Designing a minibinder against a Bacillota toxin regulator

The target is a toxin regulator from Bacillota, possibly just one domain of the full protein. The binding site lies mostly on its beta strands, with a helical segment and loops alongside.

Target sequence: MKQEKSTQEKEYAEYKAKMKPYEEVQLTDAKNKADAEKQRIEKENQVKAEKEAAEKKAAEEKAAEEARQKAAEAAKGYETGITYNQLARTPNDYIGKKVKFKGKVIQVLEGTTETQIRLAVNGDYDSVLYCAVPKSKTENTRILENDRITVMGISMGLLSYKSTMGGTITIPSISVDDWGQN

The starting design is a minibinder of 93 residues: GKSKEPYYILNLSEFKNIDEAVEELKEAVKEAGLSEEDEKKLFEALDELKKAKDSGDQLARTSGFIMYFGRAVSKNPKLLEKFLEVLKKYKKQ

Modelled complex:
């Protein structure tokens, strides 16, 4: 009996159809509230991450500026006016003293812990310094033969060694604290 | 004939008892209050300096000493004084 769907089934179907729009609004509203809360949390997390990244960048910039100011102030201490002739003629007077020299690199020997260079002061091959440069100062920029550089360091007196030809070489030695290309 | 104050020259062939000189410098380094890393590097450089007495590559073994000790003495006046004393004490006459 197709037309014998009970009155109860028909009334229930009409009730369901009447209520369906209200159920859909409640579900949609709950979803919209959940989505809004999710977006709010995501935005808060993004703002927090951006703030933390900005604070880290600012701290790094401040640390870098402080390091540059310390280096500039320390560099002034190497302007002692001590000359090559003073190191060569009266070396005992200058052991432990800060010095600054400009010159041409005429020999480079790269080691595992340091780079050894011979520096011709002002390009004068008769005024040669032995310089020991720490690896930390050449890791980003190598010193190469024929470079024009400035070295700042500590005078360590005369160093004597045998050349490959067997003669004795005696030249002033420098413990390099920093260097720069000219 | 000898002048009053001879030049201090770091020349390993002119040192008497380099082993003893290095040990005196090591004791001074321990007292200097350096960081553990800096002290270790100085001890290694001084050990290399000791080996240079028996080697044809004396200059290569001296470079570490010049570098690390020069940095240390620039910050430590007592260490500089000890270095000069050792140079005078152990230089051949």
């Amino acid at each position: 009996m197709k037309q014998e769907k009970s009155t109860q089934e028909k009334e229930y179907a009409e009730y369901k159809a009447k209520m369906k729009p209200y159920e859909e609004v409640q579900l949609t509203d709950a979803k919209n509230k959940a989505d809004a809360e999710k977006q709010r949390i995501e935005k808060e997390n993004q703002v927090k991450a951006e703030k933390e990244a900005a604070e880290k960048k600012a701290a790094e910039e401040k640390a870098a500026e402080e390091a540059r100011q310390k280096a500039a102030e320390a560099a002034k201490g190497y302007e002692t006016g001590i000359t090559y002739n003073q190191l060569a003629r009266t070396p005992n007077d200058y052991i432990g003293k800060k010095v600054k020299f400009k010159g041409k690199v005429i020999q480079v020997l790269e080691g595992t812990t340091e780079t050894q260079i011979r520096l011709a002061v002002n390009g004068d091959y008769d005024s040669v310094l032995y310089c020991a440069v720490p690896k930390s100062k050449t890791e980003n920029t190598r010193i190469l033969e024929n470079d024009r550089i400035t070295v700042m360091g500590i005078s360590m007196g005369l160093l004597s060694y045998k050349s490959t030809m067997g003669g004795t070489i005696t030249i002033p030695s420098i413990s390099v604290d920093d260097w720069g290309q000219n | 004939g000898k002048s009053k104050e001879p030049y201090y020259i770091l020349n390993l062939s002119e040192f008497k008892n380099i082993d003893e000189a290095v040990e005196e410098l090591k004791e001074a380094v321990k007292e200097a209050g350096l960081s553990e890393e800096d002290e270790k590097k100085l001890f290694e450089a001084l050990d290399e300096l000791k080996k240079a007495k028996d080697s044809g590559d004396q200059l290569a073994r001296t470079s570490g000493f010049i570098m690390y000790f020069g940095r240390a003495v620039s910050k430590n006046p007592k260490l500089l004084e000890k270095f000069l004393e050792v140079l005078k004490k152990y230089k051949k006459q």

Every structure and binding outcome described here is computed, and none has been measured.

At the start, a binder loop spanning Pro6 to Asn11 runs past target Pro91 and Asn92 and pairs its backbone with target Leu158 and Ser160. The binder's third helix lays Leu59, Ser63, Ile66 and Met67 across the strands, while its fourth helix rests on target Ile95. Each variant is made from the best design so far and compared with it.

What does L59E do, putting a charged side chain in the third helix? Result: the variant scores about level with the start. Binder Leu59 lies against target Tyr130, Leu159 and Tyr161. Glutamate keeps only the Tyr161 packing, but makes backbone hydrogen bonds to target Gln116 and Tyr130. The polar gains may offset the lost hydrophobic contact, and leucine stays.

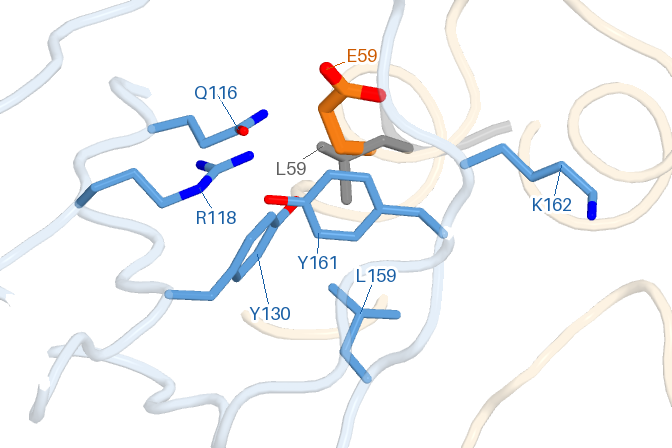
L59E near target Tyr130, Leu159 and Tyr161, with the old side chain gray, the new one orange and target residues blue. The close-ups each come from a single predicted structure, whose polar contacts are dashed; the description keeps to bonds found in a majority of the models.

What about S74A, which removes a hydroxyl farther along that helix? Result: the prediction is essentially unchanged. Serine and alanine both touch target Ile154, suggesting that the hydroxyl adds little beside this hydrophobic residue. The replacement is not kept.

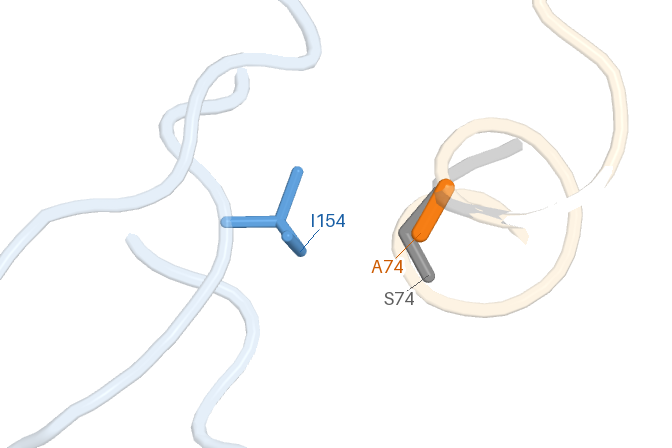
S74A beside target Ile154.

How does L59A/A60S fare, shrinking one helix residue and adding a hydroxyl to the next? Result: it comes out ahead in the prediction. Binder Ala59 gives up leucine's packing on target Tyr130 and Leu159, still touches Tyr161, and makes a backbone hydrogen bond to Tyr130. Binder Ser60 hydrogen-bonds to target Gln116, which alanine only grazed.

Nearby, binder Gln58 now bonds to the backbone of target Lys162, and binder Ser63 and Gly64 gain backbone hydrogen bonds to target Tyr130 and Glu114, respectively. Some hydrophobic contact is lost elsewhere. The helix may be settling closer to the strands, though neither replacement can be credited alone. Both are carried forward.

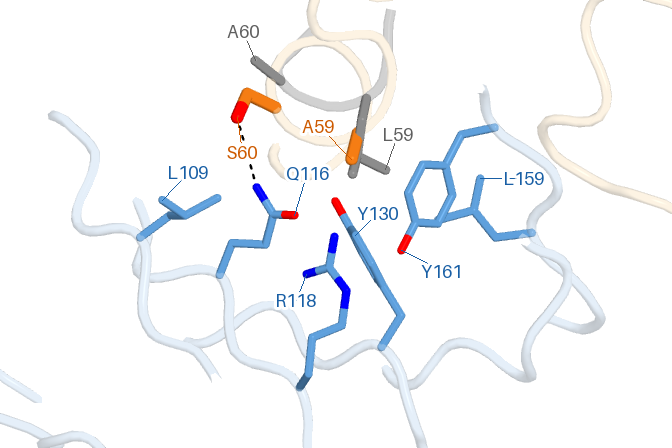
L59A/A60S among target Gln116, Tyr130, Leu159 and Tyr161.

What happens with A59Q, a longer, polar side chain at the same position? Result: this scores far below the best design so far. Binder Gln59 keeps alanine's contacts and adds a hydrogen bond to target Gln116. However, binder Ser60 loses its own bond to that residue, and the bonds from binder Gln58 to target Lys162 and binder Ser63 to target Tyr130 also go. Glutamine seems to gain at its neighbours' expense, so Ala59 stays.

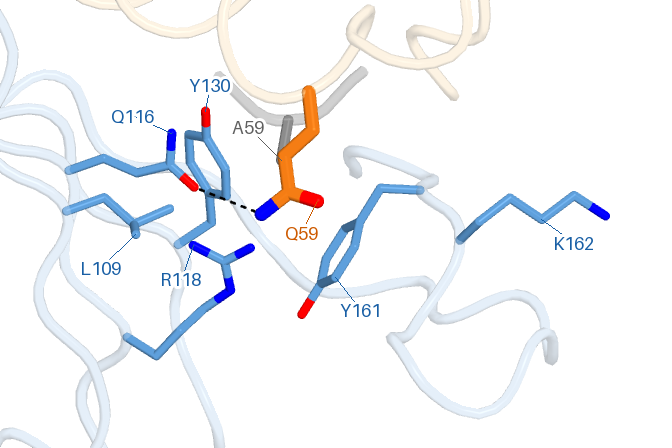
A59Q with target Gln116, Tyr130, Tyr161 and Lys162.

How does I66F fare, bringing an aromatic ring to the middle of the third helix? Result: it falls far behind in the prediction. Binder Ile66 nestles among target Tyr130, Met156, Ser173 and Ser175. The phenylalanine variant cannot be placed reliably on the target, so there are no new contacts to compare. The ring may simply be too large, and it is dropped.

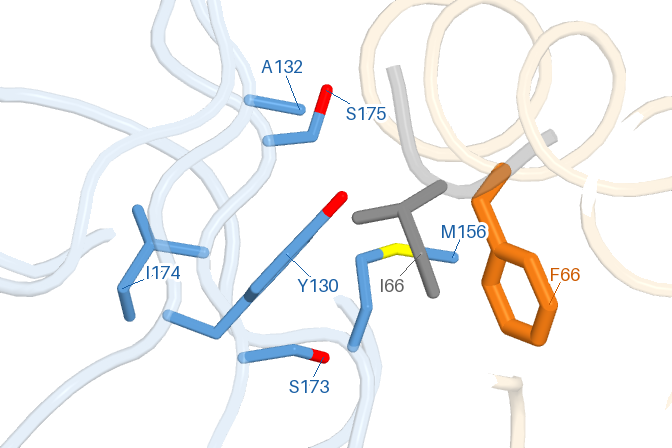
I66F with target Tyr130, Met156, Ser173 and Ser175.

And I66L, which changes shape without changing size? Result: the variant scores far below the best design so far. Leucine retains most of isoleucine's contacts but stops packing against target Ser175. Binder Gln58, Ser60 and Ser63 lose their respective bonds to target Lys162, Gln116 and Tyr130, with Ser63 bonding to Gln116 instead. Isoleucine's branching probably helps set the position of the whole helix, and it stays.

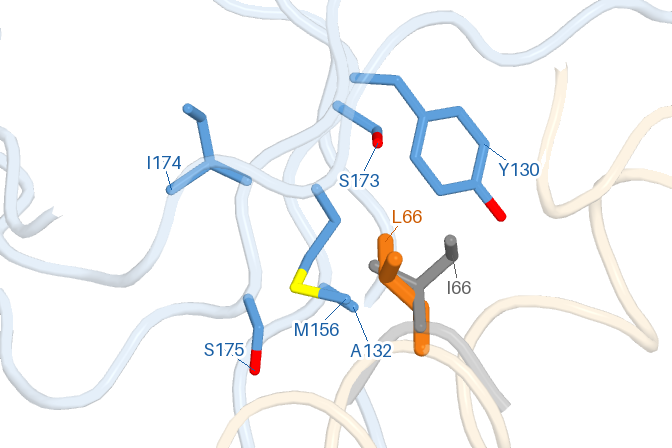
I66L with target Tyr130, Met156, Ser173 and Ser175.

What does I9A do, trimming a side chain in the binder's loop? Result: it scores above the best design so far. In that design, binder Ile9 only brushes target Leu158, whereas alanine packs against it. Binder Phe83 also regains a contact with target Ile95 that was lost with L59A/A60S. A small side chain may let the loop lie more comfortably along the strand. Ala9 is carried forward.

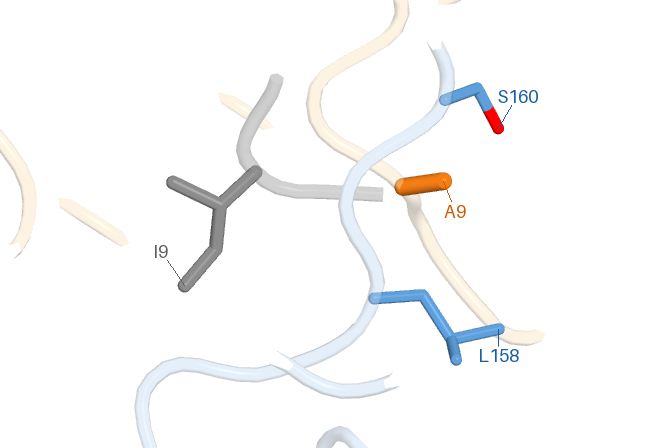
I9A near target Leu158 and Ser160, with the old binder laid onto the new pose.

What follows from Q58D/F83M, with replacements in the third and fourth helices? Result: the pair comes out far behind in the prediction. The shorter binder Asp58 loses glutamine's bond to target Lys162 and finds no lasting partner. Binder Met83 keeps target Met156 but loses Ile95. Packing by binder Ile66 and Phe69 thins as well. Either replacement could be responsible, and neither is kept.

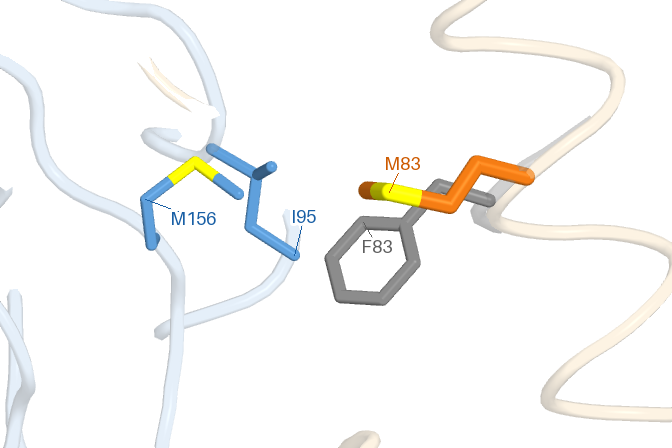
F83M with target Ile95 and Met156.

What if G64L adds a side chain in the third helix? Result: it scores below the best design so far. Binder Gly64's backbone hydrogen bond to target Glu114 gives way to leucine packing on that residue, and binder Gln58 loses its bond to target Lys162. A greasy group is probably a poor partner for the charged glutamate. Glycine remains.

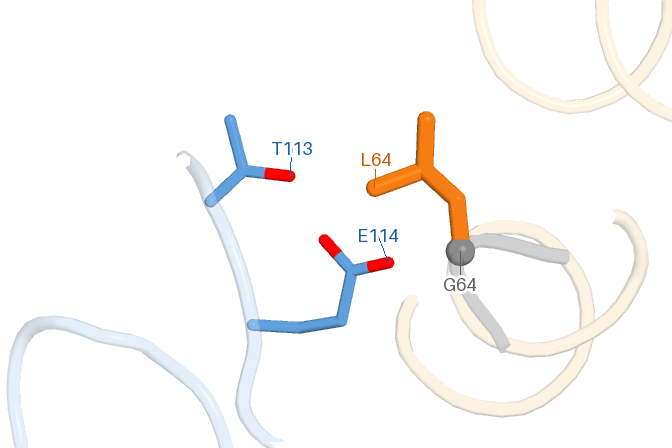
G64L beside target Thr113 and Glu114.

How does Y8H fare, with a smaller ring in the loop? Result: the two designs score about the same. Binder Tyr8 rests against target Asn92, while histidine hardly reaches it. That side-chain contact appears to matter little, and the design keeps tyrosine.

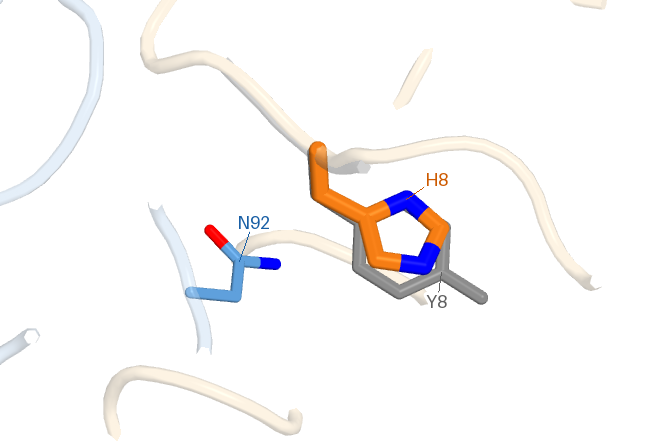
Y8H beside target Asn92.

What does L80N/F83M do to the fourth helix? Result: the prediction puts it far behind. Binder Leu80 and Phe83 both press on target Ile95. Polar Asn80 merely skims it, and Met83 touches only target Met156. Other contacts shift both ways, with binder Phe69 losing target Met156. Uncovering the hydrophobic Ile95 is a plausible cost, but F83M is never tried alone, so its share is unknown. Both replacements are discarded.

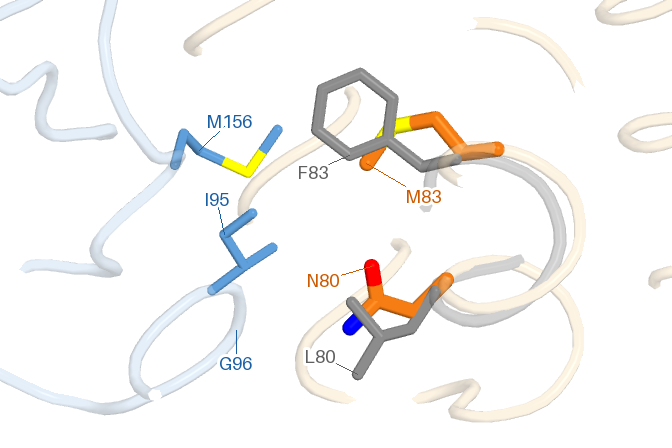
L80N/F83M with target Ile95, Gly96 and Met156.

What about A59V, a modest increase in hydrophobic bulk? Result: valine scores far below alanine. It packs against target Tyr130 and Tyr161, but the backbone hydrogen bonds from binder positions 59 and 63 to Tyr130 disappear, as does that from binder Ile66 to target Ser175. The branched side chain may prop the helix away from the strands. Ala59 is retained.

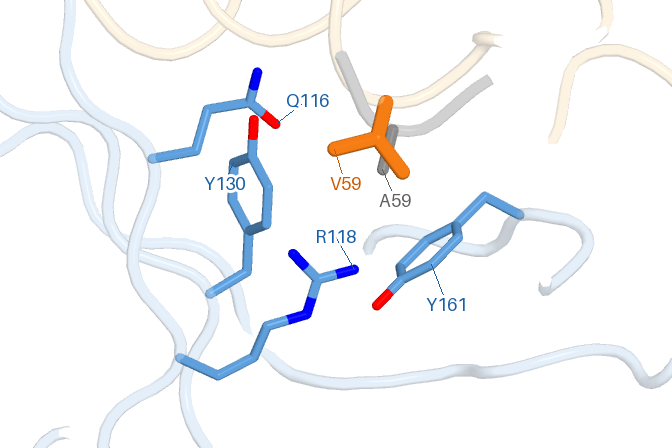
A59V among target Gln116, Arg118, Tyr130 and Tyr161.

How does T62F/M67H fare, placing two rings on the third helix? Result: it comes out behind in the prediction. Binder Phe62 keeps threonine's contact with target Leu159 and adds Tyr161. Binder His67 still meets target Pro134 and Ser175 but lacks methionine's packing on Glu114, and binder Ser60 loses its bond to target Gln116. The losses seem to outweigh the gains, though the two effects cannot be separated. Neither replacement is kept.

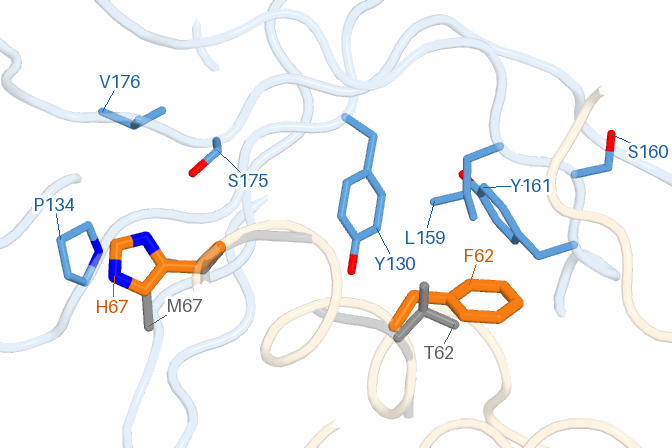
T62F/M67H with target Pro134, Leu159, Tyr161 and Ser175.

What happens when Y68E puts a charge at the edge of the helix's interface? Result: the variant scores below the best design so far. Binder Tyr68 only grazes target Thr113, and glutamate has no persistent contact. Despite some gains nearby, binder Gln58 and Ser60 lose their hydrogen bonds and binder Phe69 leaves target Met156. The effect looks indirect, and tyrosine stays.

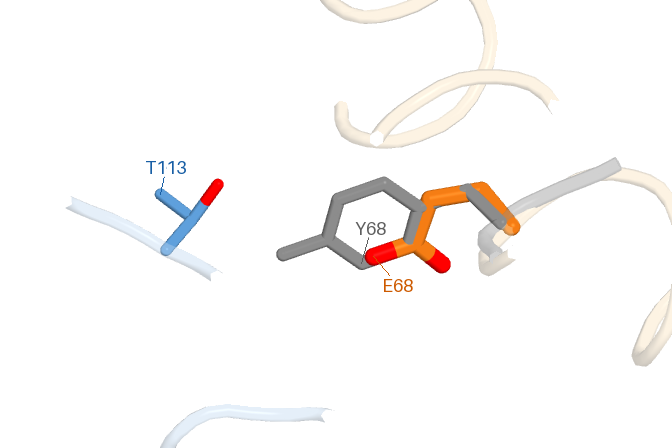
Y68E near target Thr113.

What does K91Q do, removing a positive charge from the binder's tail? Result: it comes out ahead in the prediction and is kept. Neither lysine nor glutamine makes a lasting contact with the target. Binder Tyr8 gains a backbone hydrogen bond to target Asn92, but the contacts do not explain how this replacement helps.

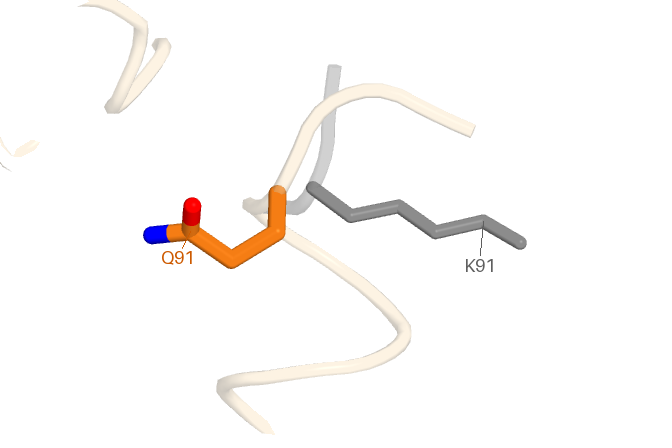
A close-up of K91Q, with no target residue near enough to be drawn.

The best design overall carries I9A/L59A/A60S/K91Q. It scores far above the start, and its interface is predicted with confidence.

Final sequence: GKSKEPYYALNLSEFKNIDEAVEELKEAVKEAGLSEEDEKKLFEALDELKKAKDSGDQASRTSGFIMYFGRAVSKNPKLLEKFLEVLKKYQKQ

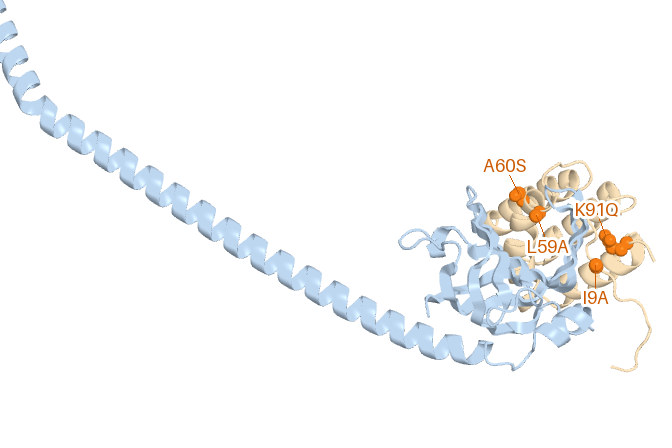
The final complex, with the target pale blue, the binder pale orange and the side chains that differ from the start as orange spheres.

For this target, the predictions favor a helix fitted closely across the strands. Binder position 66 wants isoleucine against target Tyr130 and Met156, with both leucine and phenylalanine far behind. Alanine at binder position 59, paired with serine at 60, accompanies a hydrogen-bond network that also involves binder Gln58, Ser63 and Gly64.

Beside that helix, the predictions favor a loop whose Leu10 and Leu12 pair backbone to backbone with the target strand, with a small residue at binder position 9. They also favor keeping hydrophobic binder Leu80 and Phe83 over target Ile95, although that evidence comes from paired replacements. Binder positions 8 and 74 tolerate the changes tried, and glutamine is preferred to lysine at 91 for unclear reasons.

The changes to avoid in the binder are added bulk at 59 or 64, a reshaped side chain at 66, glutamate at 68, and the paired rings at 62 and 67. In these predictions, a new local contact does not make up for disturbing the hydrogen bonds along the helix.